# A minibinder against cytochrome c oxidase assembly factor 1 homolog

The binder covers a long helical face of its target, the cytochrome c oxidase assembly factor 1 homolog of ants (Formicidae). That face runs from small and aliphatic residues through an aromatic patch to a few charged side chains, and the footprint continues onto neighbouring strands. All structures and binding outcomes here are predictions, with no measured affinities behind them.

Target sequence: MVSNQKLVKIASLGGLITATTGYIFYYRIQYDIKKSETYKDVMNTLREHKKAVPYLGEPISLGRITYGDGHRILEHEDTKIPQNYKWFKVPLTGTNTKGKLYYEVTWNRKLENKLEASKIEITFDNIPGKTFVIRQCEIS

Starting binder: SPSADIFIGIIFLLIGAALALYSLKKLYKNLKKDPKSSKKAIKAVKKAYKFEKKQFEKGFDLFMKEFELKDFENGEEEIVEEFKKAMQ

Predicted complex (target, then binder):
């Protein structure tokens, strides 16, 4: 016969397993994004940017990556081309200011079915309302 | 194993949820049968059950997001959509 005290213990164990597993999924998503070639491309592009890095101030700390799905219709020579993409946001904390890195990943259909970072933008907390384009999404 | 690791994770999520929700449901029934049970205790068990269900839903959403991210990277979006339909 299972007592009420044992039921509470089992429920607590189950709750812990559920919460821990959810945390592991979250952490694994961060790891998988940071391992990707597109993330490395974006970070290398940012690191080589002559104005953004000194403005933020080294060392630059990276925050939790958020991401989602996106859809747009591109117009090219009177043709509408639908495009599915994933967007990513990376908080940036420098010694001088804070900012947010935004980039998009799409499939390059024409060349080799490769993922590519098609758009890279940055915003700074001390310059609200302005978006600085590092890489512009074009017909690629 | 990147795919196998994800499915091992969902198994643990299901085990955790099953242990918690089943135990809380049985505890709720035990407290309702006992006339000495306080309304406060019954309310706390109901709240714990709702909380656990929400935690499971969050974990499952993260599982789906990891699976979709891997599928997008591999160009296998069609498989993910079929899986979503099966889970509805």
């Amino acid at each position: 016969m299972v007592s009420n005290q044992k039921l509470v213990k089992i429920a607590s164990l189950g709750g812990l397993i559920t919460a821990t597993t959810g945390y592991i999924f979250y952490y694994r998503i961060q790891y998988d994004i940071k391992k990707s070639e597109t993330y490395k491309d974006v970070m290398n592009t940012l690191r080589e940017h002559k104005k953004a890095v000194p403005y933020l101030g080294e060392p630059i700390s990276l925050g939790r990556i958020t991401y989602g799905d996106g859809h747009r219709i591109l117009e090219h020579e009177d043709t509408k081309i639908p495009q599915n993409y994933k967007w990513f946001k990376v908080p940036l904390t420098g010694t001088n200011t804070k900012g947010k890195l935004y980039y998009e990943v799409t499939w390059n259909r024409k060349l080799e079915n490769k993922l590519e970072a098609s758009k890279i933008e940055i915003t700074f907390d001390n310059i609200p309302g302005k978006t600085f384009v590092i890489r512009q999404c074009e017909i690629s | 194993s990147p795919s196998a690791d994800i499915f091992i994770g969902i198994i643990f999520l299901l085990i955790g949820a099953a242990l918690a929700l089943y135990s809380l449901k049985k505890l709720y029934k035990n407290l309702k049968k006992d006339p000495k049970s306080s309304k406060k205790a019954i309310k706390a068990v109901k709240k714990a059950y709702k909380f656990e269900k929400k935690q499971f839903e969050k974990g499952f959403d993260l599982f789906m997001k990891e699976f979709e991210l891997k599928d997008f990277e591999n160009g296998e979006e069609e498989i993910v959509e079929e899986f979503k339909k099966a889970m509805q």

The binder's first helix follows the target from Asn4 to Arg28. Its second crosses target Phe25 and Ile29 and reaches the strands around Trp107. Each mutant is made from the working design, the best sequence so far, and compared with it.

## 1. p.Leu13Phe

Binder Leu13, in the first helix, rests against target Thr18 and Thr21. The predicted outcome of p.Leu13Phe is a loss of binding. The ring touches the same threonines, and binder Gly16 gains a backbone hydrogen bond to Thr18. The contacts do not explain the loss, though a rigid ring may fit less comfortably. Leucine stays.

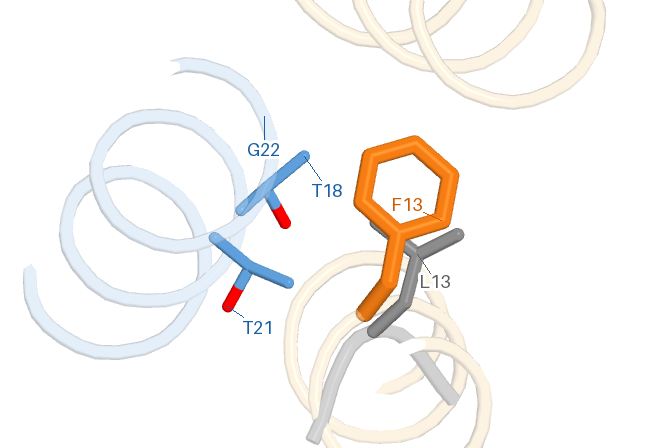
The p.Leu13Phe swap, with the old side chain gray, the new one orange, and target Thr18, Thr21 and Gly22 blue. Here and below, any dashes link polar atoms that lie close in one sampled model; the text goes by what most predictions agree on, which may be fewer bonds.

## 2. p.Leu62Pro

Binder Leu62, in the second helix, sits against target Phe25, Tyr26 and Ile29. The p.Leu62Pro form is predicted to perform far worse than the working design. Proline makes no lasting contact, and the binder docks differently. Losing the hydrophobic side chain and a helical backbone hydrogen bond probably both hurt. The swap is dropped.

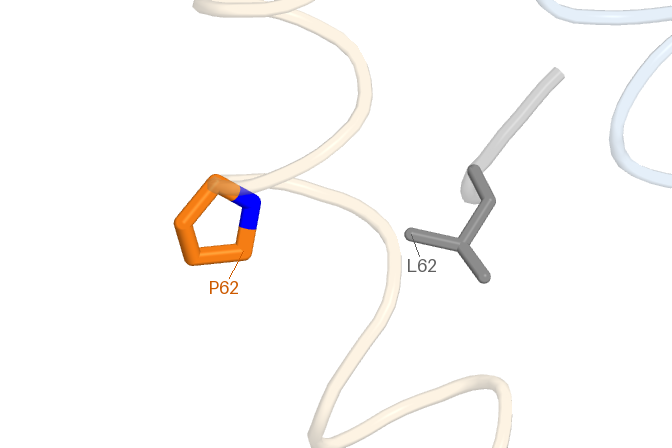
The p.Leu62Pro swap, with the earlier binder superimposed on the mutant.

## 3. p.Lys26Val

The swap p.Lys26Val changes a first-helix residue that leans on target Leu7. Computed binding is essentially unchanged. Valine keeps that contact, and binder Ser23 gains a hydrogen bond to the backbone of target Ala11. Leu7 may simply need some nonpolar surface, which the stem of lysine already offers. Lysine stays.

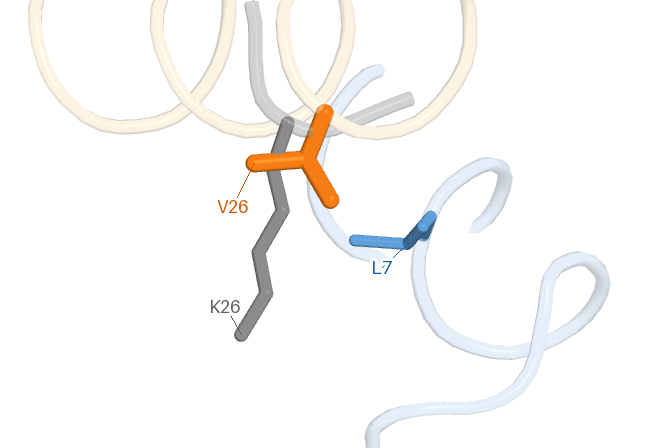
The p.Lys26Val swap beside target Leu7.

## 4. p.Leu19Tyr and p.Leu27Asn

In the first helix, binder Leu19 covers target Ile10 and Gly14, while binder Leu27 covers target Asn4 and Leu7. The predicted outcome of p.Leu19Tyr with p.Leu27Asn is a large loss of binding. The mutant cannot be placed reliably, so its contacts are unknown. Added bulk and polarity may disrupt the aliphatic face, but neither swap can be blamed alone. Both are dropped.

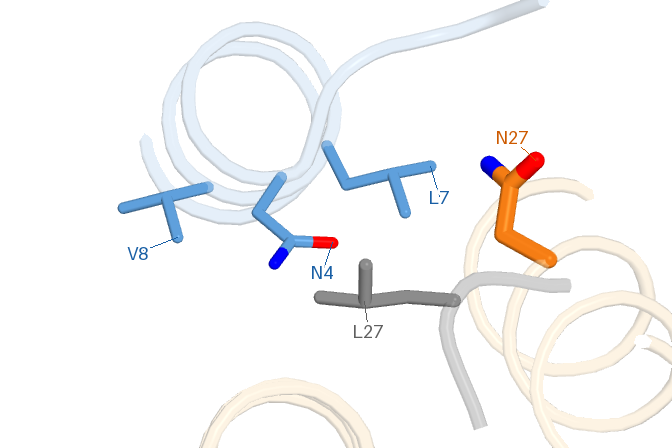
The p.Leu27Asn swap with target Asn4, Leu7 and Val8.

## 5. p.Ser3Phe and p.Ile10Leu

Early in the first helix, binder Ser3 has no consistent partner, and binder Ile10 only grazes target Phe25. The form with p.Ser3Phe and p.Ile10Leu is predicted to perform better than the working design, and both swaps carry forward.

The new residues engage the target no more than the old ones. Elsewhere, binder Leu62 gains target Gly22, binder Asp5 loses its salt bridge to target Arg28, and binder Glu52 lets go of target Thr18. These shifts offer no clear explanation. Leucine's greater helix propensity could help, but the two swaps are not tested separately.

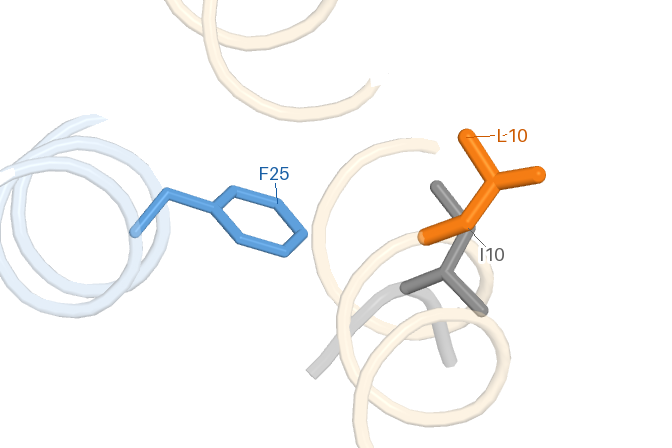
The binder's p.Ile10Leu swap beside target Phe25.

## 6. p.Leu13Ser

The swap p.Leu13Ser replaces the binder leucine lying over target Thr18 and Thr21. The predicted outcome for binding is a decline. Serine scarcely reaches either threonine, and binder Leu19 and Leu62 lose target Gly14 and Gly22 respectively, although the binder's Asp5 and Glu52 contacts return. Since phenylalanine also fares worse, the site seems to prefer a medium aliphatic side chain. Leucine stays.

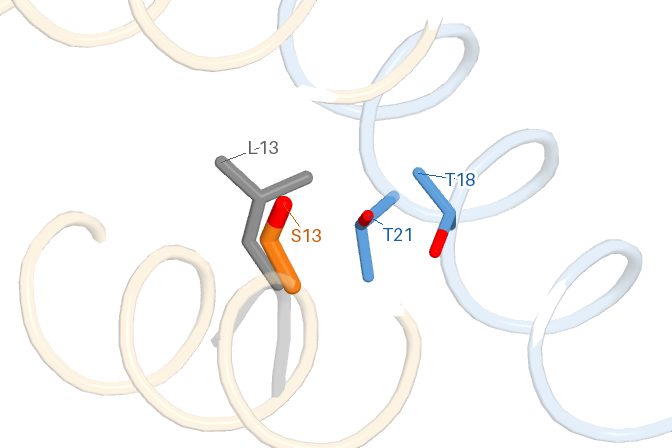
The p.Leu13Ser swap with target Thr18 and Thr21.

## 7. p.Leu62Val

Binder Leu62 now lies against target Gly22 and Tyr26. The modelled outcome of p.Leu62Val is a loss of binding. Valine touches target Phe25 instead, and binder Asp5 regains its salt bridge. Shorter and branched close to the backbone, valine probably cannot fill the space over the glycine. It is not kept.

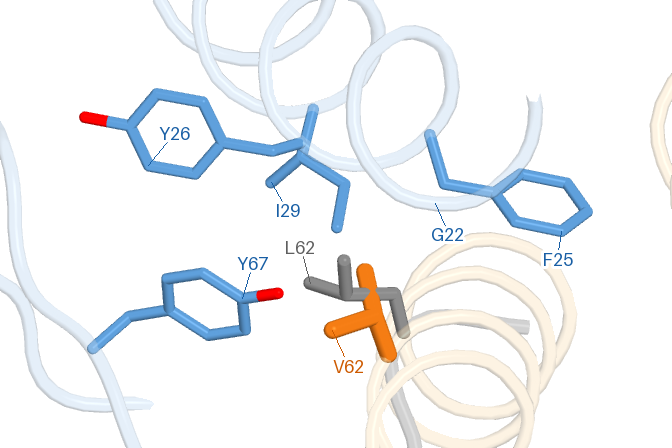
The p.Leu62Val swap with target Gly22, Phe25, Tyr26, Ile29 and Tyr67.

## 8. p.Gly16Tyr and p.Ser23Trp

In the first helix, binder Gly16 skims target Gly14, Gly15, Ile17 and Thr18, while binder Ser23 sits against target Leu7, Ile10 and Ala11. The form with p.Gly16Tyr and p.Ser23Trp is expected to perform far worse than the working design.

The tyrosine meets target Gly14 and Ile17, and the tryptophan keeps Leu7 and Ile10 but loses Ala11. Despite gains elsewhere, binder Leu13 loses target Thr18 and binder Leu19 loses target Gly14. One or both rings may wedge the closely set helices apart. Neither is kept.

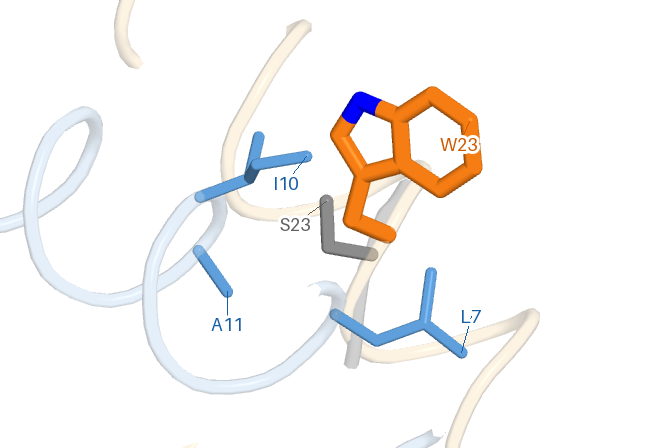
The p.Ser23Trp swap with target Leu7, Ile10 and Ala11.

## 9. p.Lys26His

With p.Lys26His, a ring replaces the binder lysine next to target Leu7. Predicted binding shows no real change. Histidine touches Leu7 just as lysine and valine do, suggesting that this contact tolerates varied shapes and charges. Lysine remains.

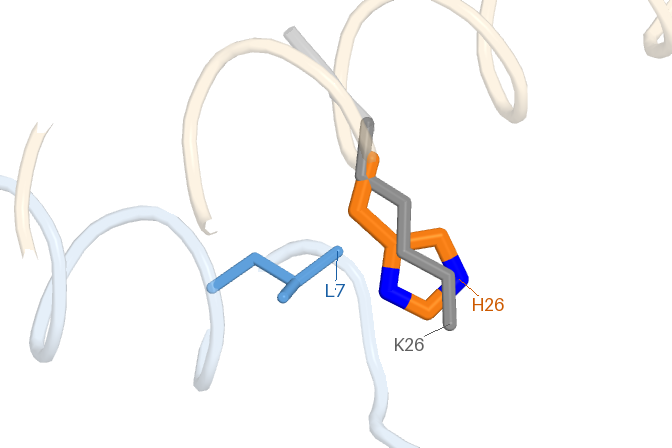
The p.Lys26His swap beside target Leu7.

## 10. p.Ala17Gln

Binder Ala17, midway along the first helix, makes a backbone hydrogen bond to target Thr18. The computed outcome of p.Ala17Gln is no real change in binding. The bond survives, presumably because it needs no particular side chain. Among other shifts, binder Leu13 gains target Phe25 while binder Leu62 loses target Gly22, so gains and losses may cancel. Alanine stays.

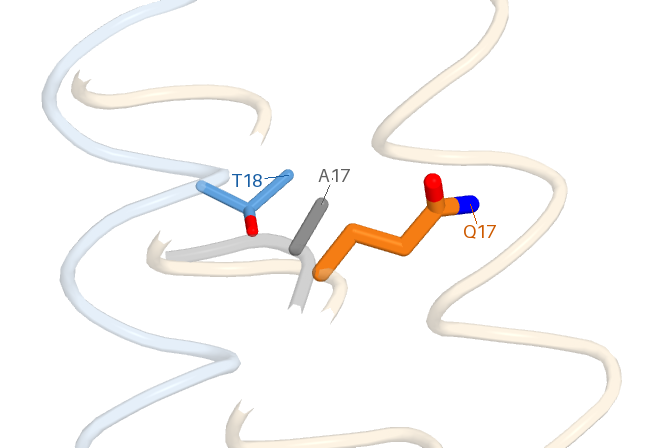
The p.Ala17Gln swap beside target Thr18.

## 11. p.Leu24Phe

Binder Leu24, in the first helix, contacts target Ala11. The p.Leu24Phe form is predicted to perform on a par with the working design. Phenylalanine keeps the same partner and finds no other, so its extra bulk seems to be accommodated without being used. Leucine is retained.

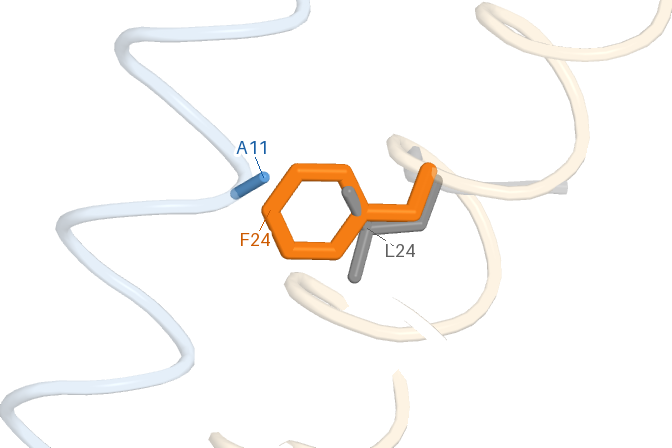
The p.Leu24Phe swap beside target Ala11.

## 12. p.Asp5Pro

The swap p.Asp5Pro falls near the start of the first helix, where binder Asp5 now only brushes target Arg28. The predicted outcome for binding is an improvement, and proline joins the working design. Its backbone hydrogen-bonds to Arg28. Proline is often comfortable in a helix's first turn, where its missing amide hydrogen costs little, and its rigidity may hold the carbonyl ready for the arginine.

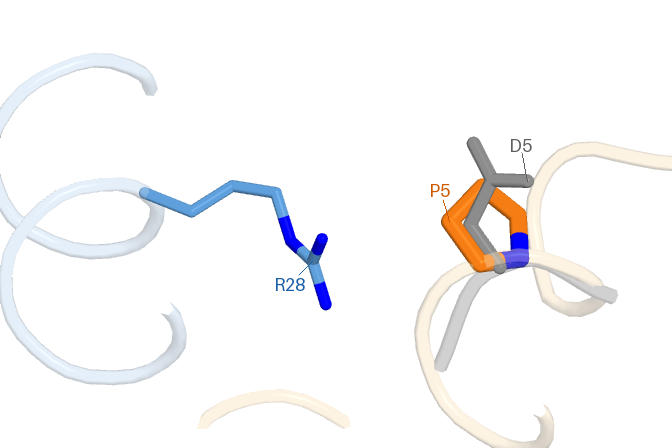
The p.Asp5Pro swap beside target Arg28.

## 13. p.Ala20Gly and p.Glu73Thr

Binder Ala20, in the first helix, faces target Gly14, and binder Glu73, in the second, rests on target Leu115. The expected outcome of p.Ala20Gly with p.Glu73Thr is no real change in binding.

Glycine only grazes target Ala11 and Gly14, while threonine keeps Leu115. Binder Leu19 loses Gly14, but binder Glu52 and Glu76 gain target Gly15 and Trp107 respectively. These effects may offset one another. Neither swap carries forward.

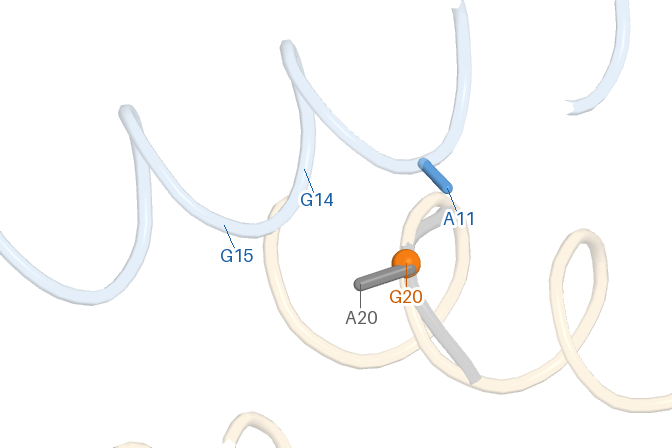
The p.Ala20Gly swap with target Ala11, Gly14 and Gly15.

## 14. p.Leu62Glu

At this stage binder Leu62 touches target Gly22 and Phe25. The p.Leu62Glu form is predicted to perform worse than the working design. Glutamate keeps only Phe25, although binder Glu52 and Glu77 gain hydrogen bonds to target Thr18 and Asn84 respectively. Like valine and proline, it seems unable to match leucine's fit, and a charge is probably costly in this nonpolar patch. Leucine stays.

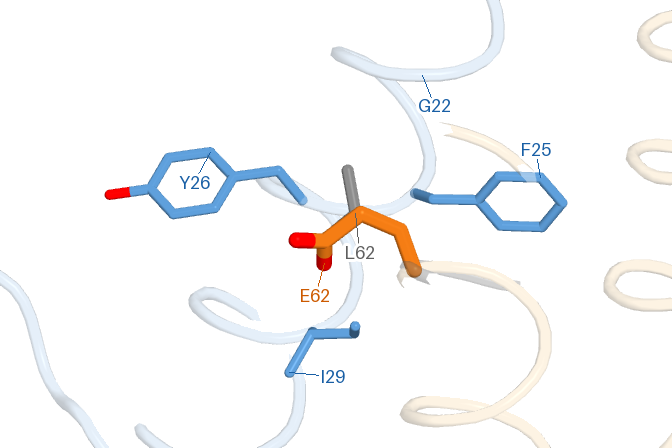
The p.Leu62Glu swap with target Gly22, Phe25, Tyr26 and Ile29.

## 15. p.Glu66Ser

The swap p.Glu66Ser replaces a second-helix glutamate that lies along target Arg28 and Ile29, forming a salt bridge with the arginine while close to the like charge of target Asp32. The computed outcome for binding is a decline.

Serine keeps only Ile29, and binder Pro5 loses its hydrogen bond to Arg28. New contacts with target Trp107 and Asn113 do not compensate. Pairing with Arg28 appears to outweigh any repulsion from Asp32, and glutamate is retained.

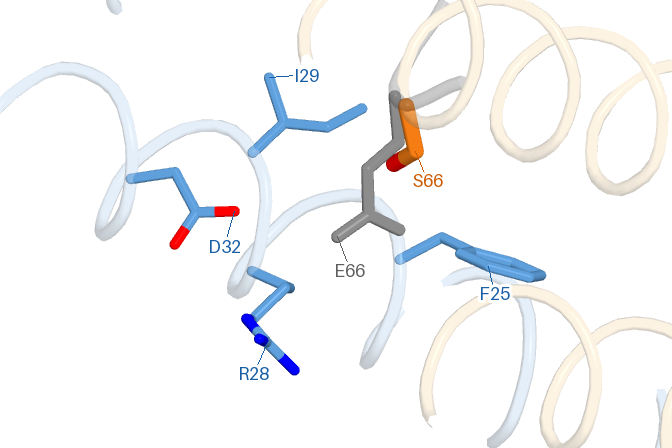
The p.Glu66Ser swap with target Phe25, Arg28, Ile29 and Asp32.

## 16. p.Phe63Met and p.Phe72Trp

In the second helix, binder Phe63 meets target Phe25. Binder Phe72 nestles among target Lys86, Val105, Trp107 and Leu115, with a backbone hydrogen bond to Trp107. The predicted outcome of p.Phe63Met with p.Phe72Trp is a large loss of binding.

Both new side chains keep the old neighbours, but the backbone bonds to target Trp107 and Arg28 disappear, and binder Leu62 leaves target Gly22 and Phe25. The larger indole, the more flexible methionine or both may shift the second helix. Both swaps are dropped.

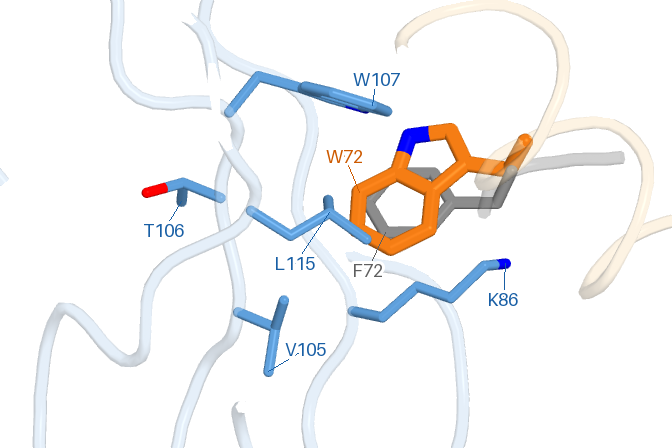
The p.Phe72Trp swap with target Lys86, Val105, Thr106, Trp107 and Leu115.

## The design and its target

The best design overall carries p.Ser3Phe, p.Asp5Pro and p.Ile10Leu. It is predicted to bind far better than the start, with a confidently modelled interface.

Final binder: SPFAPIFIGLIFLLIGAALALYSLKKLYKNLKKDPKSSKKAIKAVKKAYKFEKKQFEKGFDLFMKEFELKDFENGEEEIVEEFKKAMQ

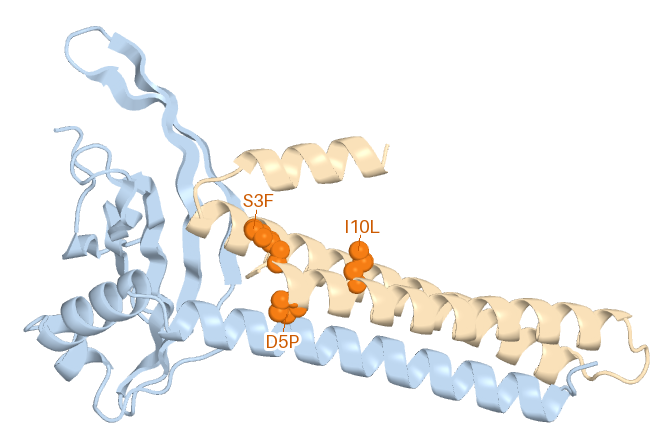
The whole final complex, with the target pale blue, the binder pale orange and the side chains that differ from the start as orange spheres.

Along the target helix, the predictions favor a close, largely aliphatic fit: leucine at binder position 13 over target Thr18 and Thr21, and leucine at binder position 62 against target Gly22 and Phe25. At target Arg28 they favor a salt bridge from binder Glu66 and a backbone hydrogen bond from binder Pro5.

Evidence from paired swaps alone supports the binder's Phe3 with Leu10, aliphatic Leu19 with Leu27, small Gly16 with Ser23, and Phe63 with Phe72, which meet the aromatic patch and the strands. Binder positions 17, 24 and 26, and 20 and 73 together, tolerate the swaps tried without predicted gain.

The predictions argue against resizing binder Leu13 or Leu62, making either polar, placing proline at position 62, shortening Glu66, or putting large rings at both 16 and 23, where the binder runs close to the target helix.